The target is an AlpA family transcriptional regulator from Frankiaceae, or possibly one domain of it.

Target sequence: MDELPLLVGSGDIARALGVTRQAVDHRLRSDPAAPAAAGVVNRTSAWNGTRIWWREDVDRWLNLEPDRWHRLLASTVRGG

Starting nanobody, numbered sequentially along the chain: QWQLVESGGGLVQAGGSLRLSCTASGFIVSNNTMAWYRQTAGNEREWVAFIFGDKPLRYAKSVKGRFTISRDNAKNTVYLQMNSLKPEDTAVYYCATIATDNGKGYVIYYWGQGTPVTVSS

Here is the predicted structure of the unmutated complex.
């Protein structure tokens, strides 16, 4: 029943893969097959914001199964 | 404290139009990713449209060409213009803002209360 996230951040991807956020951020910049960001959040006049991605693009990029994200959803998405 | 209040839902005949509004308080809509989702009985919420700061708009395939998301920064409000409505568009429509938690890069949604839309045949 758990709702799969439509959008994920690099921290979410890190948890799905069992690696550090820094490793994910590096790979997102360096891998030519990495998906483009869907958009940004938390932007201000002094800050370009934090990138977010479509989960389906990440799944395709990393060949992830929905099962991996269900455990993440149980711990993360239940906020506001 | 962040709040989102949706309005504009109601009963409309197929082929008709409605405009939903979502007024935000506690944050600035143009600084954030805003979205409309909808939920039919017995199903998960599904995305309908996104409006990002300086990024292209995105629509679910089922609504593209019929729905338009927009914002009025002066009123701190996001809209969903729904045209050519079909019975399958019947749902509770939710406004959402997307953020990340405390620098860890986890996506968190903040939701409004929802506004019901019924499209009769």
């Amino acid at each position: 029943m758990d709702e799969l996230p439509l959008l994920v951040g690099s921290g979410d991807i890190a948890r799905a893969l069992g690696v550090t956020r820094q490793a994910v951020d590096h790979r997102l910049r360096s891998d030519p097959a990495a998906p483009a960001a869907a958009g940004v959040v938390n932007r201000t006049s002094a800050w370009n914001g934090t990138r977010i991605w479509w989960r389906e693009d990440v799944d395709r990029w990393l060949n992830l199964e929905p099962d991996r994200w269900h455990r993440l959803l149980a711990s993360t998405v239940r906020g506001g | 404290q962040w709040q989102l209040v949706e309005s504009g839902g109601g009963l409309v005949q197929a082929g008709g139009s409605l405009r939903l509004s979502c007024t935000a308080s506690g944050f600035i809509v143009s600084n954030n990713t805003m979205a409309w989702y909808r939920q039919t009985a017995g199903n998960e919420r599904e995305w309908v449209a996104f409006i990002f700061g300086d990024k292209p708009l995105r629509y679910a395939k089922s609504v593209k060409g019929r729905f338009t998301i927009s914002r009025d920064n002066a009123k701190n409000t996001v809209y969903l213009q729904m045209n050519s409505l079909k019975p399958e568009d019947t749902a509770v429509y939710y406004c959402a803002t997307i953020a990340t938690d405390n620098g860890k890069g986890y996506v968190i949604y903040y939701w409004g209360q929802g506004t019901p839309v019924t499209v009769s045949s």

All structures and effects on binding described here are computed predictions, not laboratory measurements.

The first mutant, V107Y in CDR3, ranks lower than the starting design. The binder's Val107 nestles against Leu7, Val8 and Ile52 of the target, while its backbone hydrogen bonds to Asp12. With tyrosine, the nanobody cannot be placed reliably, which suggests the ring is too large for this spot.

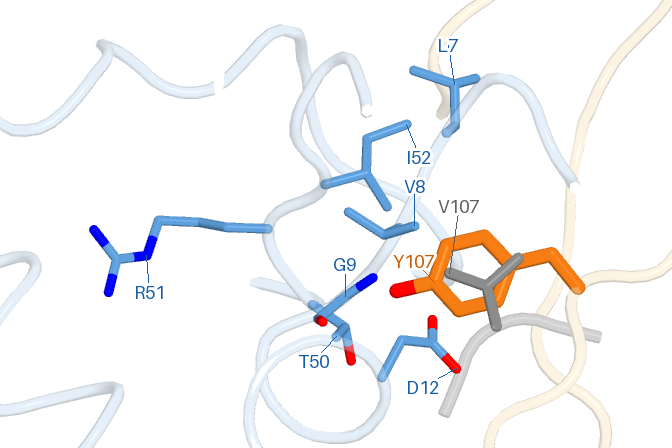
V107Y near target Leu7, Val8, Asp12 and Ile52, with the old side chain gray, the new one orange and target residues blue. Each close-up shows one of several predicted models, with close polar atoms joined by dashes; a bond that most other predictions lack is treated as absent in the text.

Combining F52Y and R58S in CDR2 with Y110I in CDR3 is predicted to be harmful. Phe52 originally lies against target Ala38, Gly39 and Trp54, Arg58 leans on that same tryptophan, and Tyr110 grazes target Gly80. The mutant's binding position is uncertain. Disturbing the Trp54 patch is a plausible cause, but no single mutation can be blamed.

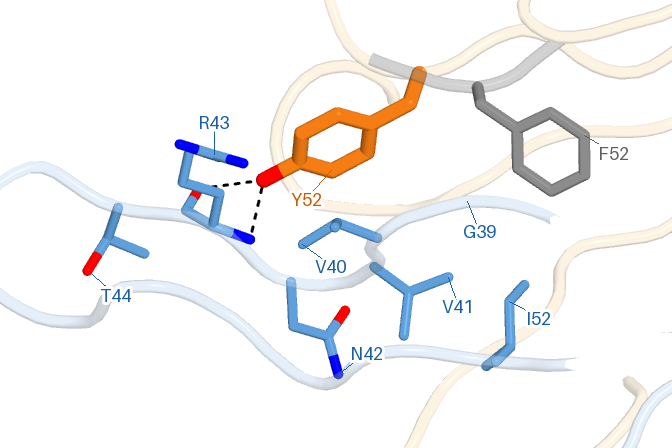
F52Y beside target Gly39, Val40 and Val41.

With D54E in CDR2 and K104Q and Y109H in CDR3, the ranking hardly moves. The binder loses Asp54's salt bridge to target Arg43 and Tyr109's hydrogen bond to the backbone of target Leu7, while position 104 stays at the fringe. Both bonds seem dispensable, and the starting design remains the running best.

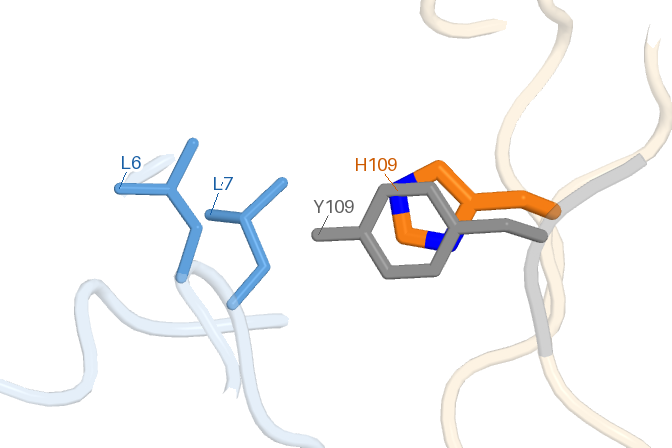
Y109H next to target Leu6 and Leu7.

G105M, in CDR3, is predicted to be harmless. Methionine keeps glycine's backbone hydrogen bond to target Gly11 and lays its side chain against Arg21 and Thr50. There appears to be room here, but filling it with a greasy chain brings no advantage, so the mutation is not kept.

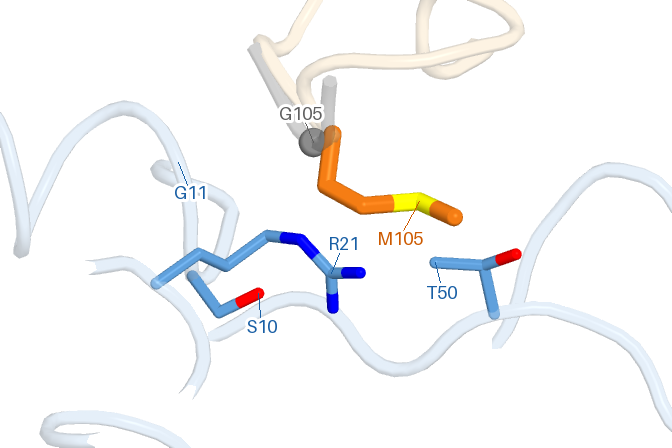
G105M among target Ser10, Gly11, Arg21 and Thr50.

F52I ranks higher and becomes the running best. In CDR2, the isoleucine touches target Ala38, Gly39 and Trp54, just as phenylalanine did. Elsewhere, binder Thr33 loses its hydrogen bond to target Val40, and binder Glu44 and Ile98 lose contact with target Glu3 and Val41, respectively. A compact, branched side chain may fit this surface better, though the contacts alone do not explain the gain.

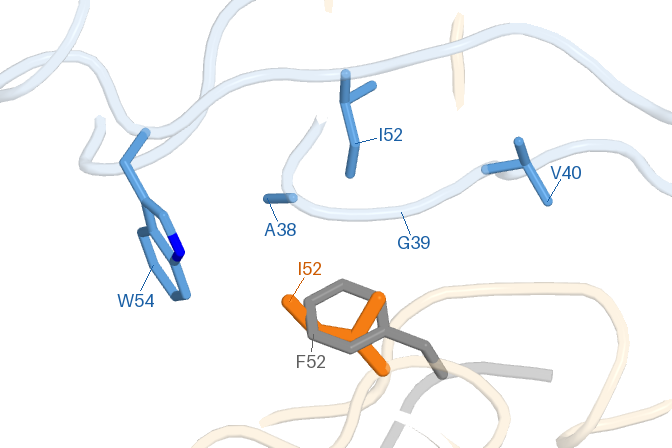
F52I with target Ala38, Gly39 and Trp54.

A mutant carrying S30E, F50A and G105Y, one in each CDR, ranks far lower. Ser30 only brushes target Arg43 and Gly105 bonds through its backbone to target Gly11, but Phe50 covers a hydrophobic patch formed by target Leu6, Leu7 and Trp54. Alanine would probably leave that patch uncovered. Still, no dependable arrangement of the complex emerges, and the other mutations may share the blame.

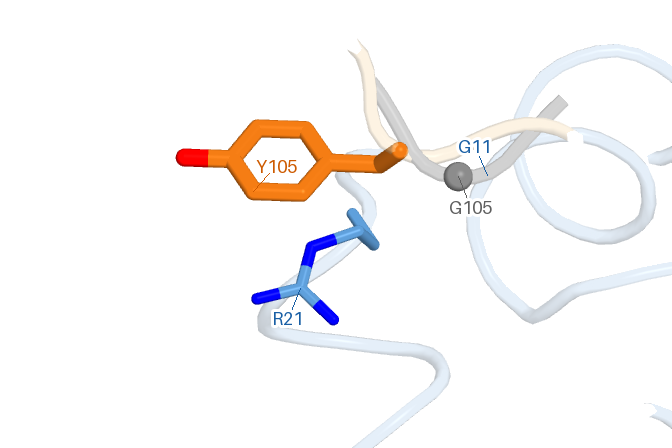
G105Y near target Gly11 and Arg21.

T33A, in CDR1, is predicted to be helpful and joins F52I in the running best. Having lost its hydrogen bond, Thr33 sits loosely beside target Leu7, Val40, Val41 and Ile52. Alanine also makes only light contact, but the binder's own Ile52 now reaches target Leu7. Removing an unused hydroxyl from nonpolar surroundings may let the surfaces settle together.

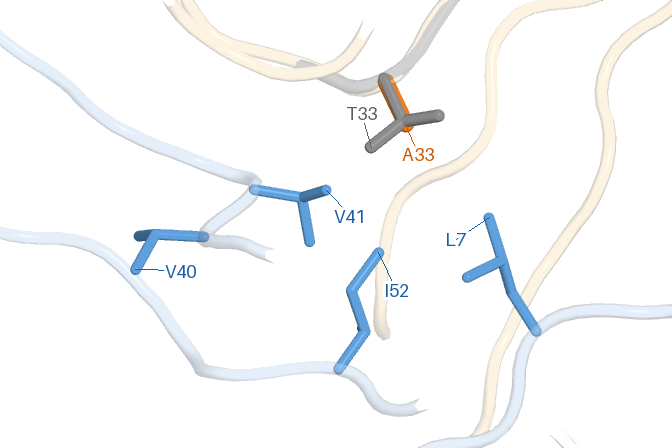
T33A facing target Leu7, Val40, Val41 and Ile52.

Together, N32M in CDR1 and N102Q and V107E in CDR3 are predicted to be very harmful. Both asparagines give up hydrogen bonds to target Asn42, although Gln102 finds new partners in target Arg21 and Trp47. Glu107 keeps its backbone bond to target Asp12 but loses the contact with Val8 and brings a negative charge close to that aspartate. Repulsion and the lost bonds could both contribute.

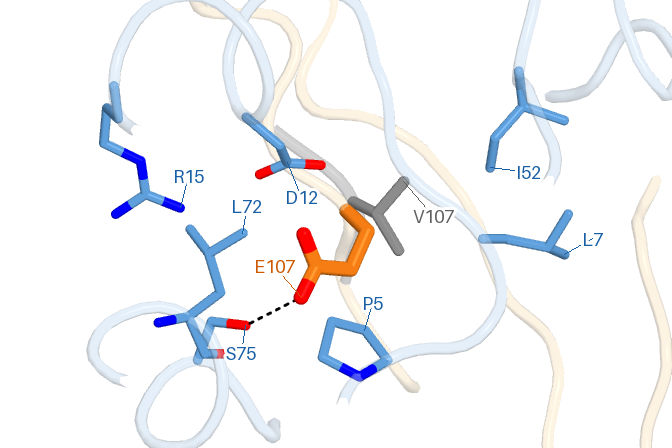
V107E near target Leu7, Asp12 and Arg15.

K104T ranks about level with the running best and is left behind. Lysine and threonine both merely skim target Gly11 and Arg21, so this CDR3 side chain probably matters little. A backbone bond to Arg21 passes from binder Gly103 to Asn102, and framework Glu44 gains a hydrogen bond to target Glu3.

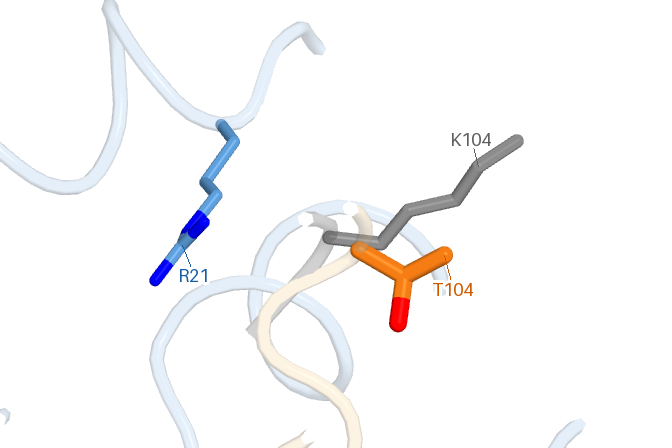
K104T beside target Arg21.

Y109W sends the design lower in the ranking. In the running best, Tyr109 of CDR3 rests on target Pro5, whereas tryptophan finds no lasting partner. Histidine also lacked contacts here and was tolerated in an earlier combination, so tryptophan's bulk may be the problem.

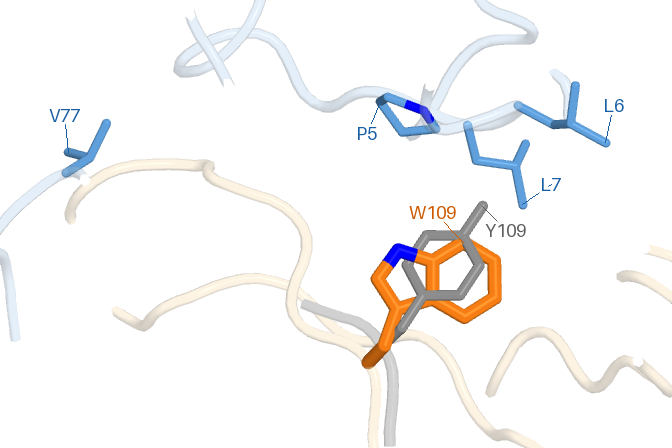
Y109W near target Pro5, Leu6, Leu7 and Val77.

The combination of I52F, Y109R and Y110N ranks much lower. It replaces the isoleucine that contacts target Leu7, Ala38, Gly39 and Trp54, along with the tyrosines resting on target Pro5 and Arg78. The resulting complex is too uncertain to interpret. Phenylalanine has already ranked below isoleucine at this position, and losing both CDR3 rings may add to the cost.

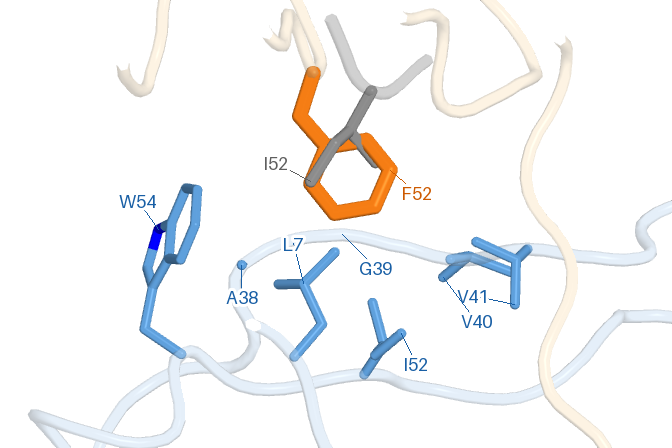
I52F among target Leu7, Ala38, Gly39 and Trp54.

N32S in CDR1, with F50M and R58S in CDR2, is predicted to be strongly harmful. Ser32 lacks asparagine's bond to the backbone of target Asn42. Met50 holds on to target Leu7 and Trp54 but misses Leu6, while Ser58 scarcely reaches Trp54 and forfeits a salt bridge to target Glu56. Binder Asn31 also loses its backbone bonds to target Asn42 and Arg43, and binder Ile52 slips off Trp54. The damage seems to be spread across both loops.

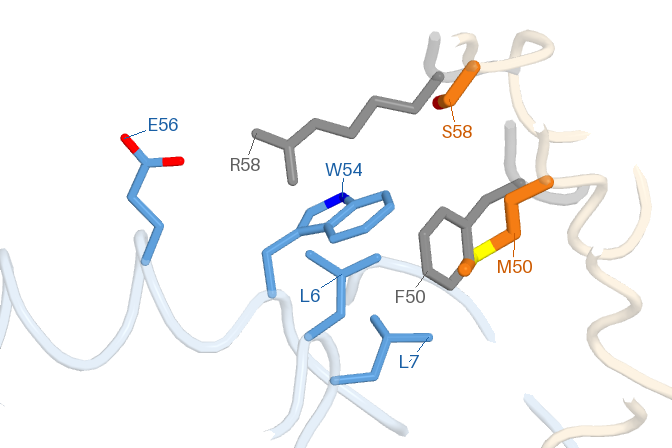
F50M and R58S with target Leu6, Leu7, Trp54 and Glu56.

On its own, Y110Q is predicted to be harmless. Tyr110 in CDR3 lies against target Arg78, and glutamine makes no consistent contact in its place. That interaction apparently contributes little, and the running best is unchanged.

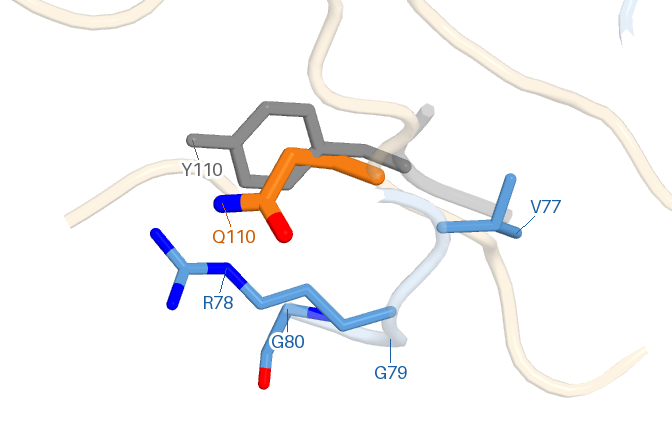
Y110Q alongside target Val77, Arg78, Gly79 and Gly80.

V107T leaves the rank essentially unchanged and is not carried forward. Threonine, shaped much like valine, preserves the contact with target Val8 and the backbone bond to Asp12. It also touches target Ile52 and adds hydrogen bonds to Leu7 and Asp12. Meanwhile, binder Trp47 shifts from target Leu6 to Pro5, and binder Phe50 loses Leu6 too, so gains and losses may cancel.

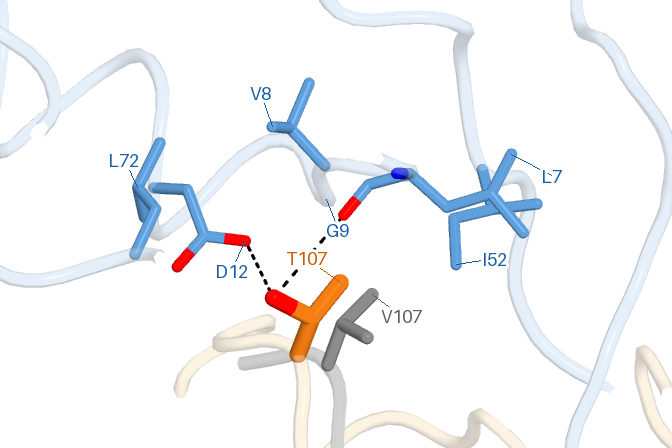
V107T among target Leu7, Val8, Asp12 and Ile52.

The CDR3 mutant with N102L, G103D and G105E ranks higher and takes over as the running best. Leu102 trades a hydrogen bond to target Asn42 for packing against that residue and target Trp47. Asp103 loses glycine's backbone bond to target Arg21. Glu105 keeps the bond to target Gly11, adds one to Ser10, lies along Arg21 and Thr50, and forms a salt bridge with Arg21, despite the negative Asp25 nearby. Since methionine packed similarly without benefit, the charge pairing is an appealing explanation, but these mutations are not tested separately.

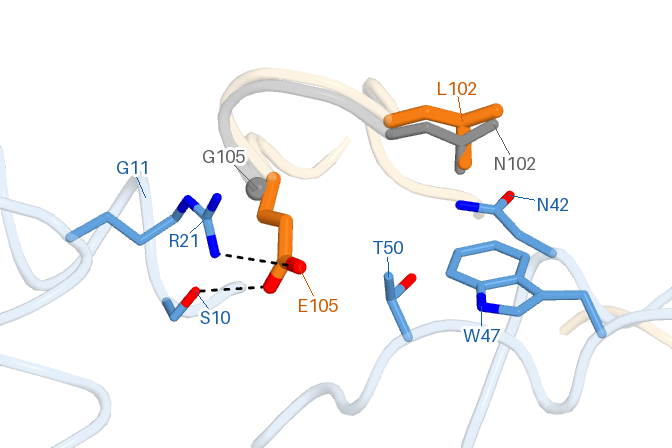
G105E and N102L with target Ser10, Arg21, Asn42, Trp47 and Thr50.

Tried in this new loop, K104T is predicted to be harmless. Threonine's backbone now hydrogen bonds to target Arg21, which lysine only grazed, and framework Glu44 is no longer close to the like charge of target Asp2. These changes bring no clear advantage, so Lys104 stays.

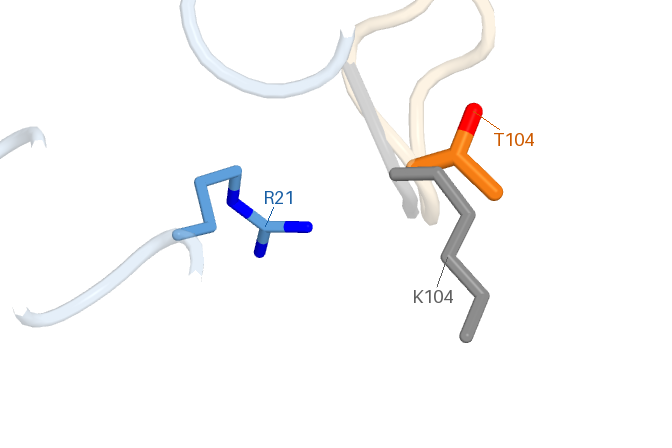
K104T next to target Arg21.

D103R ranks about the same as the running best and is not adopted. Either side chain makes only glancing contact with target Arg21, which may be why reversing the charge matters so little. Further along CDR3, Ile108 meets target Ser75 and Tyr109 gains backbone bonds to target Ser75 and Val77, while Leu102 loses touch with target Trp47.

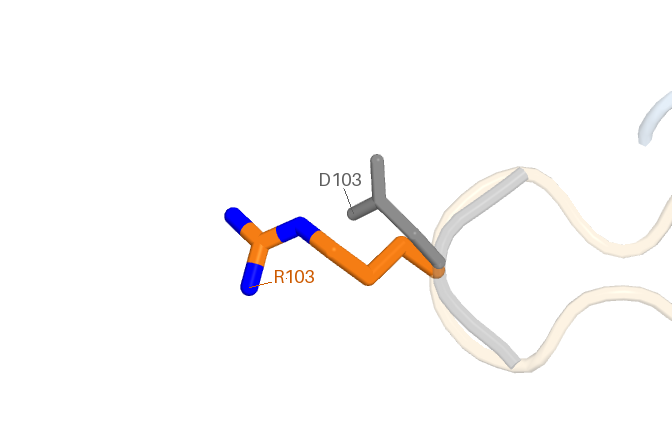
D103R, with no target residue close enough to be drawn.

The best design overall carries T33A, F52I, N102L, G103D and G105E. It ranks far higher than the starting nanobody, and its interface is predicted with moderate confidence.

Final sequence: QWQLVESGGGLVQAGGSLRLSCTASGFIVSNNAMAWYRQTAGNEREWVAFIIGDKPLRYAKSVKGRFTISRDNAKNTVYLQMNSLKPEDTAVYYCATIATDLDKEYVIYYWGQGTPVTVSS

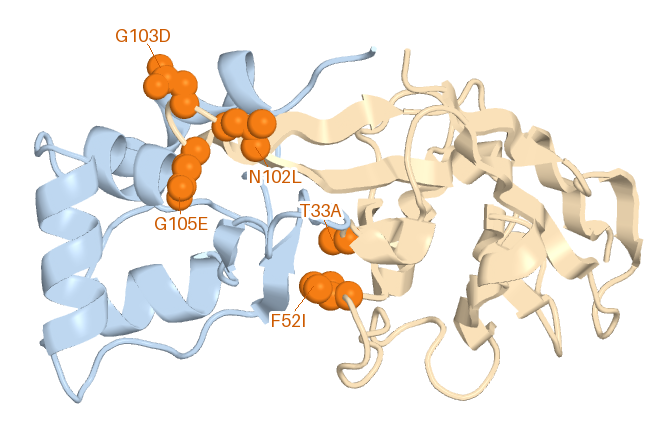
The whole final complex, with the target pale blue, the binder pale orange and side chains that differ from the start as orange spheres.

Against this target, the predictions favor hydrophobic coverage of its Leu6, Leu7 and Trp54. The binder supplies this through framework Trp47, an aromatic Phe50 and a compact Ile52, with a small alanine at position 33. Binder Arg58 borders the patch, leaning on target Trp54 and pairing with Glu56. Position 107 suits a small branched side chain, either valine or threonine, against target Val8.

Around that core, the favored design uses Asn31, Asn32 and Thr100 to hydrogen bond with the target's Asn42 loop, and Tyr106 to cover target Gly11, Asp12 and Arg15. Leucine at 102 and glutamate at 105, favored as a set with Asp103, offer a nonpolar surface to target Trp47 and a negative charge to target Arg21. Binder positions 54, 103, 104 and 110 look more forgiving.

The predictions argue against tyrosine at 107 and tryptophan at 109. On the less direct evidence of combined mutations, they also discourage a negative charge at 107, beside target Asp12, and replacing Phe50, Arg58 or Asn32 with residues that give up their contacts.